# Shaping an antibody against a YlxR family protein

Our target is a YlxR family protein from Candidatus Binatus sp. The site is a largely helical surface in its C-terminal half, mixing hydrophobic and charged side chains. The binder is an antibody Fv, numbered sequentially along each chain rather than by an antibody convention.

Here is the target: MRRARRSRKNPRRPPPPKMREKNSIHRPQRTCVGCRAQDAKAAMIRIAVVNGHVEVDFEARRKGRGGYLHPTLECVERFVVSKVKEFKALRRKIERPERDRIAAAMKLRLDRNLKVE

And here is the starting binder: VH: QVQLVESGGGVVRPGRSLRLSCAASGFYFFLYPMNWVRQAPGKGLEWVAYIDHTGIDIYYRDSVKGRFTISRDDSKNTLYLQMNSLRTEDTAVYYCARLVSDGDRGGELLRYLDVWGLGTTVTVSS VL: DIVMTQSPLSLSVTPGEPASISCRSSQSLVHSKGNNFLDWYLQKPGHSPQLLIYLASNRFSGVPDRFSGSGSGTEYTLKISRVEAEDVGVYYCMQSFQNRLTFGQGTKLEIK

Predicted starting complex, target first:
Amino acid sequence: MRRARRSRKNPRRPPPPKMREKNSIHRPQRTCVGCRAQDAKAAMIRIAVVNGHVEVDFEARRKGRGGYLHPTLECVERFVVSKVKEFKALRRKIERPERDRIAAAMKLRLDRNLKVE
Amino acid sequence: QVQLVESGGGVVRPGRSLRLSCAASGFYFFLYPMNWVRQAPGKGLEWVAYIDHTGIDIYYRDSVKGRFTISRDDSKNTLYLQMNSLRTEDTAVYYCARLVSDGDRGGELLRYLDVWGLGTTVTVSS
Amino acid sequence: DIVMTQSPLSLSVTPGEPASISCRSSQSLVHSKGNNFLDWYLQKPGHSPQLLIYLASNRFSGVPDRFSGSGSGTEYTLKISRVEAEDVGVYYCMQSFQNRLTFGQGTKLEIK
């Protein structure tokens, strides 16, 4: 279930201040295709349709509709086993082999962004 | 249920080869880096080799580099260790272990060996 | 490679008394985001190792709260507040700062 919850193991951390004005600071929100929760786009990695296939759009430069996925094992695994028939953000089905490739690519970027040796 | 099962150990003479296997089940093997860790009789734990989830980033302890080859076959959910030119000092129980390598939503970074197999015994003696 | 040095290497404890094990690394294990990539493992007699503490201070699932970890940088400590019979075994620290993982020598805990 919940394991590596730093937030759970760090109970003293105050919540961040709520962003209250829409006219001064804007944090675009999207739904994660893995966990299905809303979160800031900046907290997630975009996936997009490229030449008929869904690919990870690490630089967010691809044209068209994009889906978003948290770069965590929890969300990546939920995406792999998703029973969603059509991902609304992408307006298409993503078959299991395609979900596996997306998951592996996301995990690779995550591991290298950890700056481990 | 997450499980790792090693096999392929045995008794061999120095200079011979063995291939160890580690069968994984109950998790999405293709998302996890994997490790071999060994333990000589009466001694401590000794890391042997690491392979990332893609099979590209591979590391070995210096004493086995050039003799041992770690590999994985994701279609079979299996990790391998090919051990060539075995020496008496390679005598050990060999464990495979799953590395959790992850970020959480709080920006924390996680790295630890959470699942270990039961081990397979390799004895190299003349 | 990062060298991990444990002390003591052997510890004999009266049941109910505390125990403390130190681990020193040859370089800092602190990641740029502040994490300490230091784990503690227990190997009970006749068993595979099991994770106790990760990231220096976090108890893994199912680990009793009498186990606690602390430290940062190059110095880390595992404490057992009241040793019980089932705590017998060998304790290892391990760094996961690099993909070339390394373990301490182990600390054998025995009951007096």
């Amino acid at each position: 279930m919940r394991r590596a919850r730093r937030s759970r193991k760090n109970p003293r951390r105050p919540p961040p201040p709520k962003m209250r004005e829409k006219n001064s600071i804007h944090r675009p929100q999207r739904t994660c295709v893995g966990c299905r929760a809303q979160d800031a786009k900046a907290a997630m990695i975009r996936i997009a349709v490229v030449n008929g296939h869904v690919e990870v759009d690490f630089e967010a430069r691809r044209k068209g509709r994009g889906g978003y996925l948290h770069p965590t094992l929890e969300c990546v695994e939920r995406f792999v086993v998703s029973k969603v028939k059509e991902f609304k953000a992408l307006r298409r089905k993503i078959e299991r082999p395609e979900r596996d490739r997306i998951a592996a690519a996301m995990k690779l970027r995550l591991d290298r962004n950890l700056k481990v040796e | 249920q997450v499980q790792l099962v090693e096999s392929g150990g045995g008794v061999v003479r120095p200079g011979r080869s063995l291939r160890l296997s580690c069968a994984a089940s109950g998790f999405y093997f293709f998302l996890y880096p994997m490790n071999w860790v060994r333990q000589a009789p009466g001694k401590g734990l000794e890391w042997v080799a690491y392979i990332d989830h893609t099979g590209i980033d591979i590391y070995y302890r210096d004493s086995v580099k050039g003799r041992f080859t770690i590999s994985r076959d994701d279609s079979k959910n299996t990790l391998y260790l090919q051990m060539n030119s075995l020496r008496t000092e390679d005598t050990a129980v060999y464990y495979c272990a799953r590395l959790v390598s992850d970020g959480d939503r709080g920006g924390e970074l996680l790295r630890y060996l959470d699942v270990w197999g039961l081990g397979t015994t390799v004895t190299v003696s003349s | 490679d990062i060298v991990m040095t444990q002390s003591p290497l052997s510890l004999s404890v009266t049941p109910g008394e505390p125990a403390s094990i130190s681990c020193r690394s040859s370089q800092s294990l602190v990641h740029s985001k502040g994490n300490n990539f230091l784990d503690w493992y227990l190997q009970k007699p006749g068993h595979s190792p099991q994770l106790l503490i990760y990231l220096a201070s976090n108890r893994f699932s199912g680990v009793p709260d009498r186990f606690s970890g602390s430290g940062s940088g190059t110095e880390y400590t595992l404490k057992i507040s009241r040793v019980e019979a089932e705590d017998v075994g060998v304790y290892y620290c391990m760094q996961s700062f690099q993909n070339r993982l390394t373990f301490g020598q182990g600390t054998k805990l025995e009951i007096k």

Every structure and binding effect you'll meet is inferred by computation, and none has been measured.

At the outset, heavy-chain CDR-H1 lies across target helix residues including L73, E77 and V80, while CDR-H2 and CDR-H3 meet target K107. Each round applies a few swaps to the best design so far, which I'll call the template. Because the swaps come together, my explanations are inferences.

## Round 1: heavy-chain Y28V/S101R/R105N

If I had to sum up the prediction for heavy-chain Y28V/S101R/R105N, it'd be "far better."

In CDR-H1, Y28 rests against target E77, V80 and V81. The smaller valine gives up V81 but hydrogen-bonds to E77 through its backbone. In CDR-H3, R101 trades serine's hydrogen bonds to target K107 and D111 for a salt bridge with D111 and packing against L114. Heavy-chain position 105 has no lasting contact either way.

The binder shifts, and light-chain H31 loses a hydrogen bond. A closer fit and the charge pairing may both help. This becomes the template.

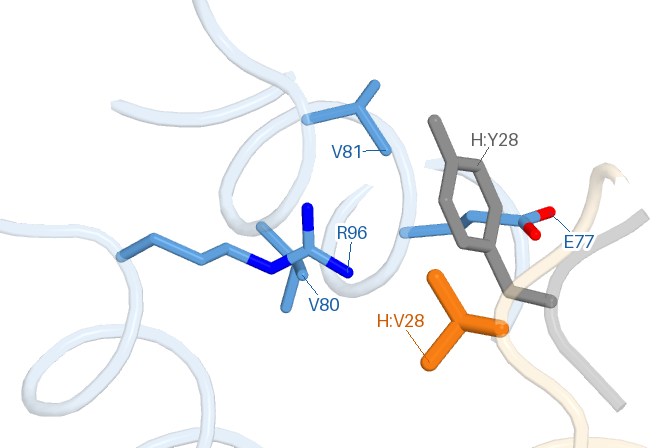
Heavy-chain Y28V, with the old side chain gray, the new one orange, and target E77, V80, V81 and R96 blue. Each close-up shows one of several predicted models, with close polar atoms joined by dashes; only those that persist from model to model count as bonds in the text.

## Round 2: heavy-chain V28K/R101K/G107Q

Heavy-chain V28K/R101K/G107Q is predicted to be a large step back from the template.

No reliable pose emerges, so we reason from the old contacts. Lysine may fit poorly where V28 meets hydrophobic target V80, and may not reproduce R101's pairing with target D111. Heavy-chain G107 only grazes target R5, though glutamine could restrict the loop. We keep the template.

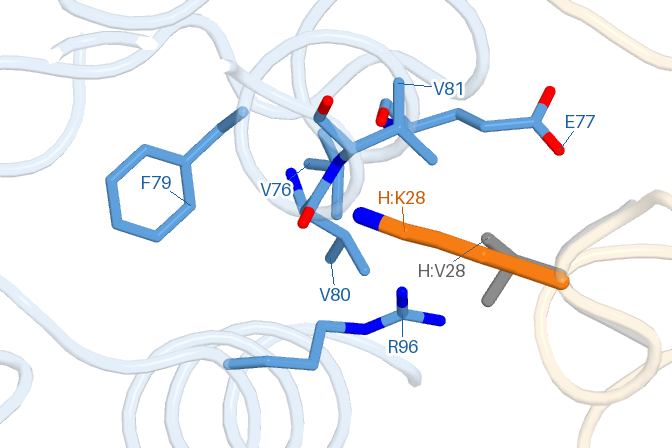
Heavy-chain V28K laid onto the template's pose, near target V76, E77, V80 and V81.

## Round 3: heavy-chain V100L/G103T/L110E

For heavy-chain V100L/G103T/L110E, the computed verdict is a severely impaired binder.

These CDR-H3 residues hardly engage: V100 brushes target L73, L110 brushes target L114, and G103 has no steady partner. The variant can't be placed with confidence, and those faint contacts don't explain the loss. Perhaps the loop changes shape. We drop all three swaps.

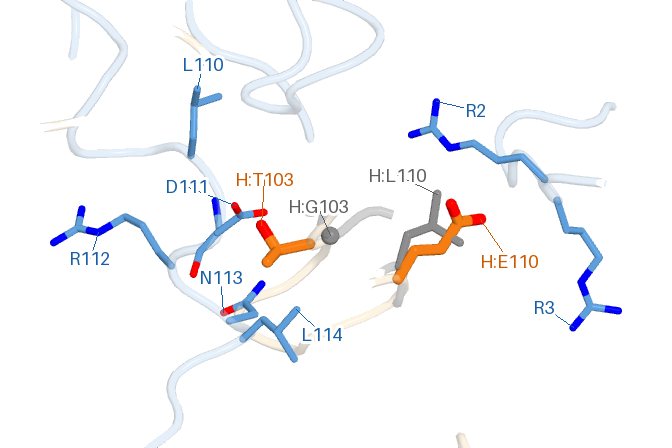
Heavy-chain G103T/L110E laid onto the template's pose, near target D111, N113 and L114.

## Round 4: heavy-chain Y32I/Y59W

The predicted effect of heavy-chain Y32I/Y59W is that binding gets much weaker.

Y32, in CDR-H1, lies against target L73 and E77 and hydrogen-bonds to E77. Isoleucine has neither the ring nor the hydroxyl for that job. Y59, in CDR-H2, has no stable target contact, so I suspect Y32I, though there is no trustworthy pose to inspect. The template stands.

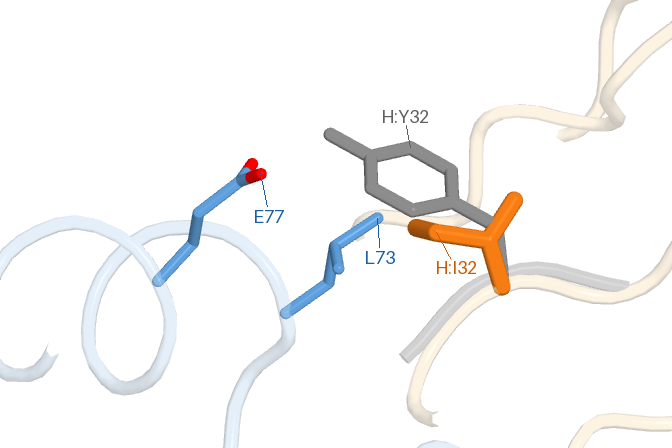
Heavy-chain Y32I laid onto the template's pose, beside target L73 and E77.

## Round 5: heavy-chain H53Y/N105R

With heavy-chain H53Y/N105R, the binder is expected to bind more tightly.

In the template's CDR-H2, H53 simply leans on target K107. As the pose adjusts, tyrosine keeps that contact, reaches target D111, and hydrogen-bonds to both D111 and the K107 backbone. Its longer reach plausibly helps, since the restored heavy-chain R105 only skims target I45 and N113. Both swaps enter the template.

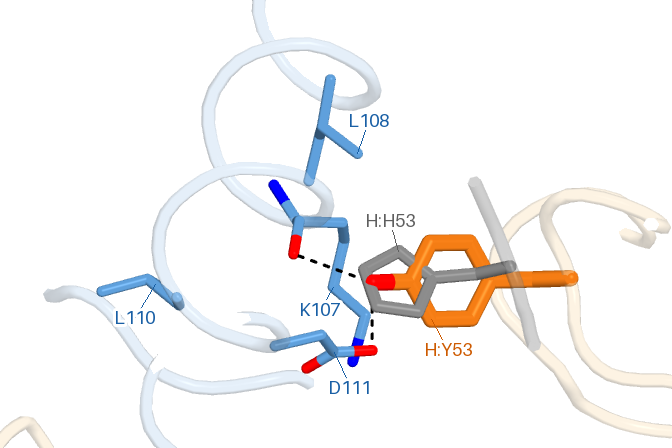
Heavy-chain H53Y with target K107, L108, L110 and D111.

## Round 6: heavy-chain T54F/R101S

In a word, the prediction for heavy-chain T54F/R101S is neutral.

In CDR-H2, T54 scarcely reaches target L108, whereas phenylalanine settles against A104 and L108. Heavy-chain R101 has only glancing contacts in this template, and serine makes a backbone hydrogen bond to target K107. The binder moves and picks up packing elsewhere, yet the added contacts bring no clear benefit. Neither swap is kept.

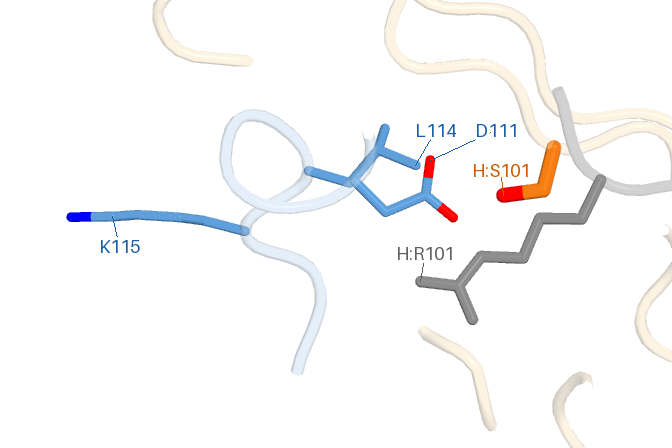
Heavy-chain R101S with target D111, L114 and K115.

## Round 7: heavy-chain G106K and light-chain S32Y

Heavy-chain G106K with light-chain S32Y is modelled as about level with the template.

Heavy-chain position 106 finds no regular partner as glycine or lysine. In CDR-L1, position 32 goes from grazing target E117 to grazing K115. A shift brings light-chain H31 and F37 against target V116, but the swapped residues stay peripheral, which may be why little changes. We stay with the template.

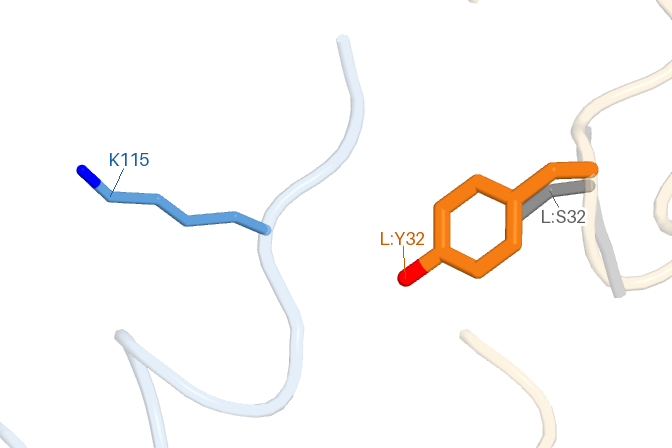
Light-chain S32Y near target K115, with the old binder laid onto the new pose.

## Round 8: heavy-chain Y32W/G107K and light-chain H31P

For heavy-chain Y32W/G107K with light-chain H31P, the predicted verdict is a badly impaired binder.

Tryptophan keeps tyrosine's contact with target L73 and its hydrogen bond to E77, but stops packing against E77. The pose moves, and heavy-chain Y53 loses its bond to target D111, so the larger ring may be unsettling the fit. Heavy-chain position 107 stays unengaged, while the light-chain proline gains contact with target V116. We discard the variant.

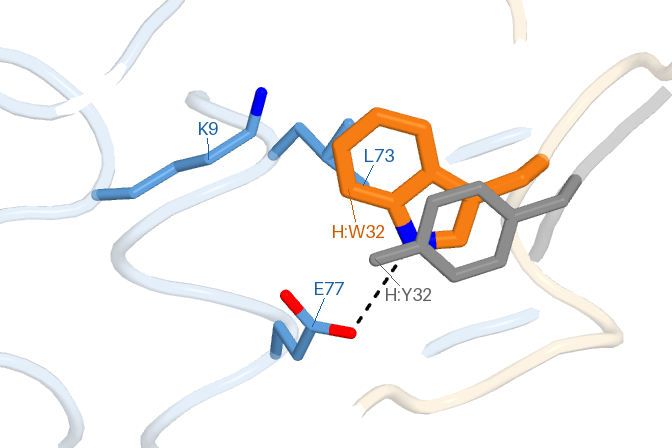
Heavy-chain Y32W with target K9, L73 and E77.

## Round 9: heavy-chain D102L/E108V and light-chain R59V

The expected effect of heavy-chain D102L/E108V with light-chain R59V is weaker binding.

In CDR-H3, D102 sits against target T72 and L73 and hydrogen-bonds to the L73 backbone. Leucine, in a shifted pose, touches target L73 and K107, but its side chain cannot accept that bond. The other two positions have no steady contact before or after, and gains elsewhere apparently don't compensate. The template holds.

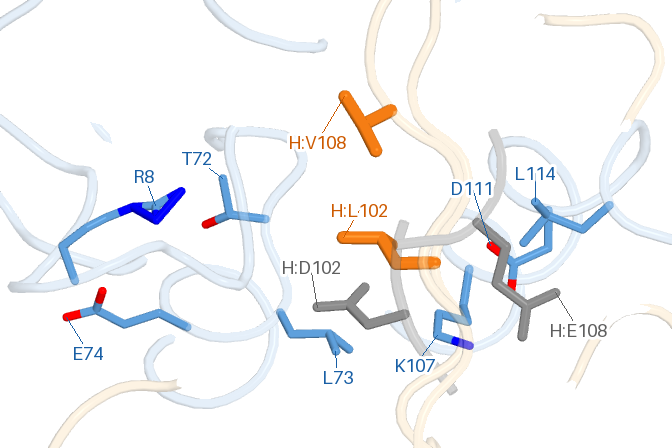
Heavy-chain D102L/E108V with target T72, L73, K107 and D111.

## Round 10: heavy-chain F27N/Y32D

With heavy-chain F27N/Y32D, the binder is expected to bind far less tightly.

Aspartate removes the ring covering target L73 and would put a negative charge beside target E77. Heavy-chain F27 only brushes E77, though its ring may support CDR-H1. Without a dependable pose these remain suggestions, and neither swap goes forward.

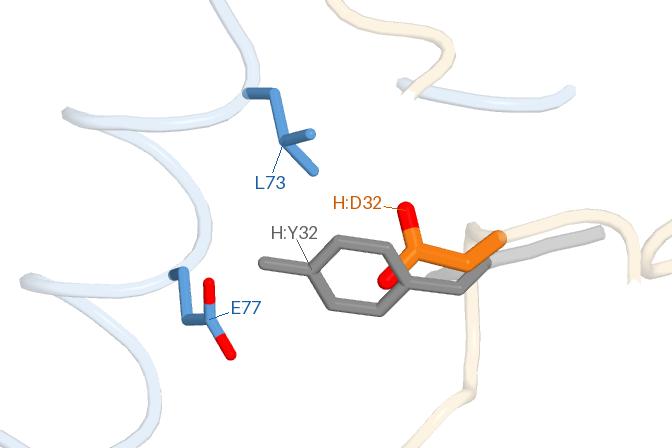
Heavy-chain Y32D laid onto the template's pose, beside target L73 and E77.

## Round 11: heavy-chain D102V/E108W

My one-word summary of the prediction for heavy-chain D102V/E108W is "worse."

Valine still touches target L73, but loses aspartate's bond to that backbone and its contact with T72. The binder shifts, and tryptophan reaches target L114 where glutamate had no lasting partner. Extra hydrophobic contact seems a poor exchange for a well-placed polar bond. The template is unchanged.

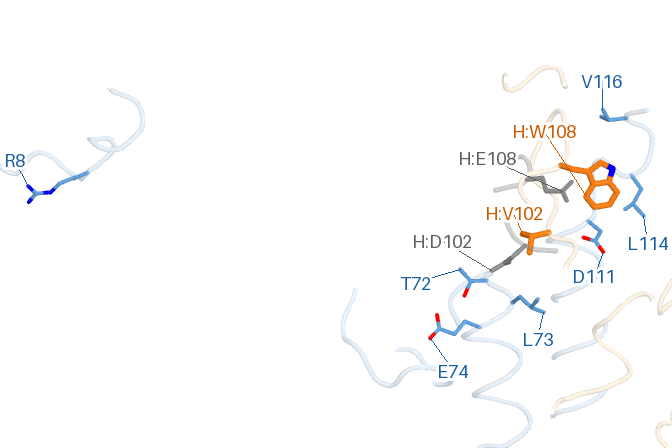
Heavy-chain D102V/E108W with target T72, L73 and L114.

## Round 12: heavy-chain R101Q/D104R

Heavy-chain R101Q/D104R is computed to be an improvement on the template.

Where R101 only skims the surface, glutamine hydrogen-bonds to target D111, bonds through its backbone to K107, and rests on L114. Heavy-chain position 104, previously unengaged, now meets target T72.

Their neighbours join in: the heavy-chain G103 backbone bonds to target D111 and N113, and heavy-chain R105 lies against target P71. CDR-H3 seems better seated as a whole, and this becomes the template.

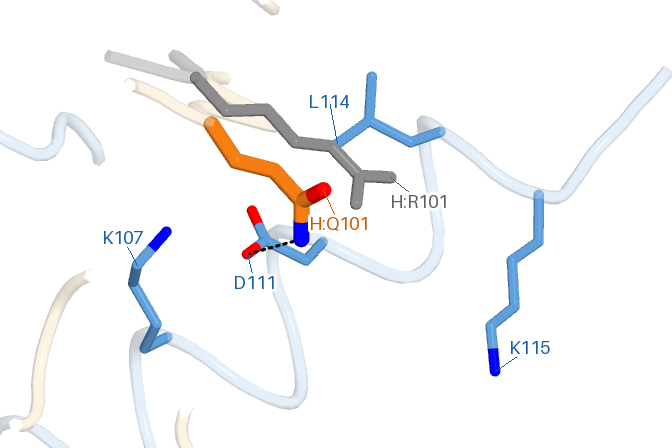
Heavy-chain R101Q with target K107, D111, L114 and K115.

## Round 13: heavy-chain Y53E/G103M

For heavy-chain Y53E/G103M, the modelled verdict is a roughly equivalent binder.

Glutamate exchanges tyrosine's hydrogen bonds for a salt bridge with target K107, while sitting near the like charge of D111. Methionine packs against target L114, but glycine's backbone bonds to D111 and N113 disappear, as do other contacts with N113. Gains and losses may cancel. We keep the template.

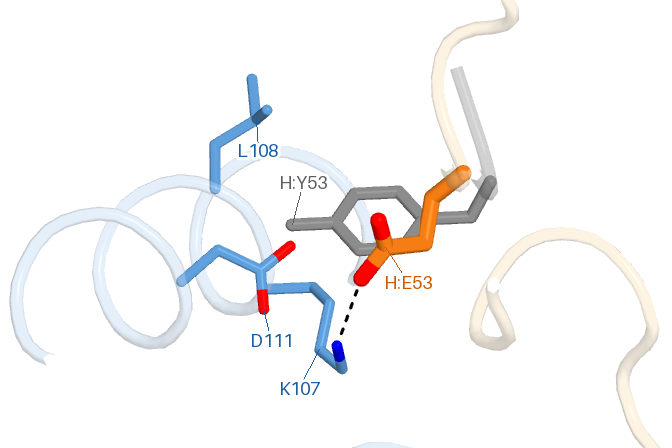
Heavy-chain Y53E with target K107, L108 and D111.

## Round 14: heavy-chain V28L/R104V

The predicted effect of heavy-chain V28L/R104V is that binding gets weaker.

Leucine reaches target V81 but loses valine's backbone bond to E77, echoing the starting tyrosine. Heavy-chain V104 barely reaches target T72, where arginine packed. As the pose shifts, heavy-chain L31 leaves target V76 and E77, and heavy-chain Y53 loses its bond to target D111. Leucine's extra length may displace CDR-H1. Both swaps are dropped.

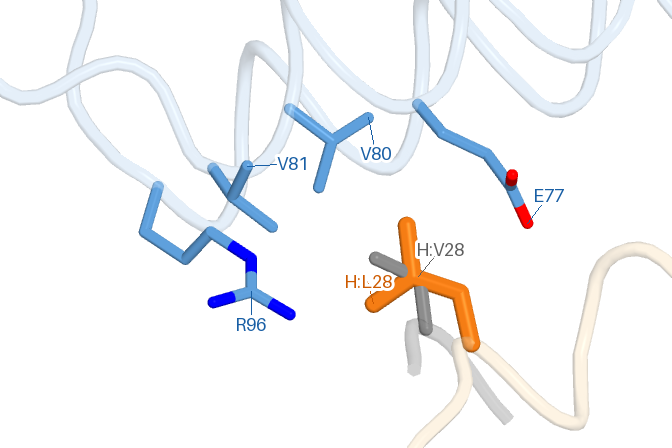
Heavy-chain V28L with target E77, V80, V81 and R96.

## Round 15: heavy-chain F27I/T54N

With heavy-chain F27I/T54N, the binder is expected to bind less tightly.

Position 27 grazes target E77 either way, and position 54 moves its faint contact from target L108 to A104. That explains little. Farther off, heavy-chain R105 and L109 lose their packing against target P71 and N113 respectively, so the effect may be indirect. The template stays.

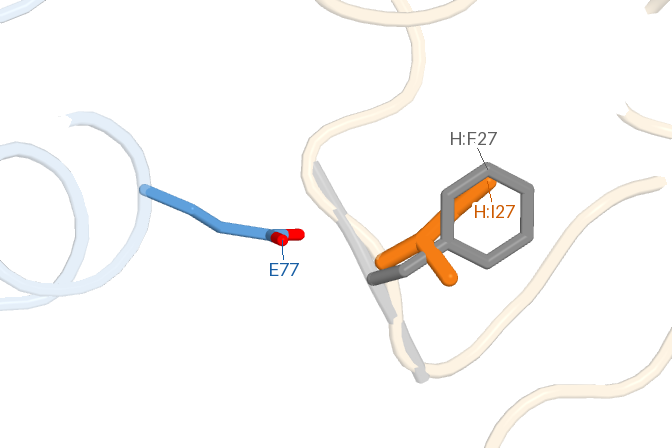
Heavy-chain F27I beside target E77.

## The resulting design: heavy-chain Y28V/H53Y/S101Q/D104R

The best design overall comes from round 12, building on rounds 1 and 5. It is predicted to bind far better than the start, with a confidently modelled interface.

Here is its sequence: VH: QVQLVESGGGVVRPGRSLRLSCAASGFVFFLYPMNWVRQAPGKGLEWVAYIDYTGIDIYYRDSVKGRFTISRDDSKNTLYLQMNSLRTEDTAVYYCARLVQDGRRGGELLRYLDVWGLGTTVTVSS VL: DIVMTQSPLSLSVTPGEPASISCRSSQSLVHSKGNNFLDWYLQKPGHSPQLLIYLASNRFSGVPDRFSGSGSGTEYTLKISRVEAEDVGVYYCMQSFQNRLTFGQGTKLEIK

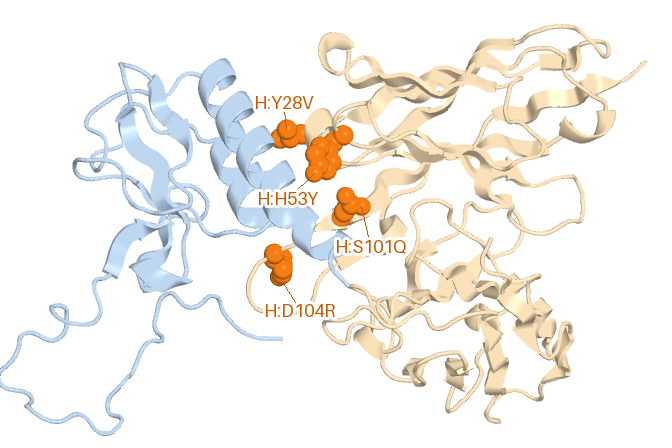
The whole final complex, with the target pale blue, the binder pale orange, and side chains that differ from the start as orange spheres.

So what does this target want? Around target L73, E77 and V80, the predictions favor a compact valine at heavy-chain 28, hydrophobic packing from heavy-chain F30 and L31, and a tyrosine at heavy-chain 32 that both packs and hydrogen-bonds. Beside the target L73 backbone, they favor an acceptor, heavy-chain D102.

Around target K107 and D111, they favor hydrogen bonding from heavy-chain Y53, Q101 and the G103 backbone, although Y53E/G103M does about as well. At the edges, heavy-chain R104 and R105 meet target T72 and P71, heavy-chain L109 and R111 cover target L114, and heavy-chain D57 pairs with target K115.

Remembering that no swap is tested alone, the predictions argue against replacing heavy-chain Y32, making heavy-chain D102 hydrophobic, or putting a longer side chain at heavy-chain 28. They also suggest care with lightly contacting residues such as heavy-chain F27, V100 and L110, which may hold the loops in shape.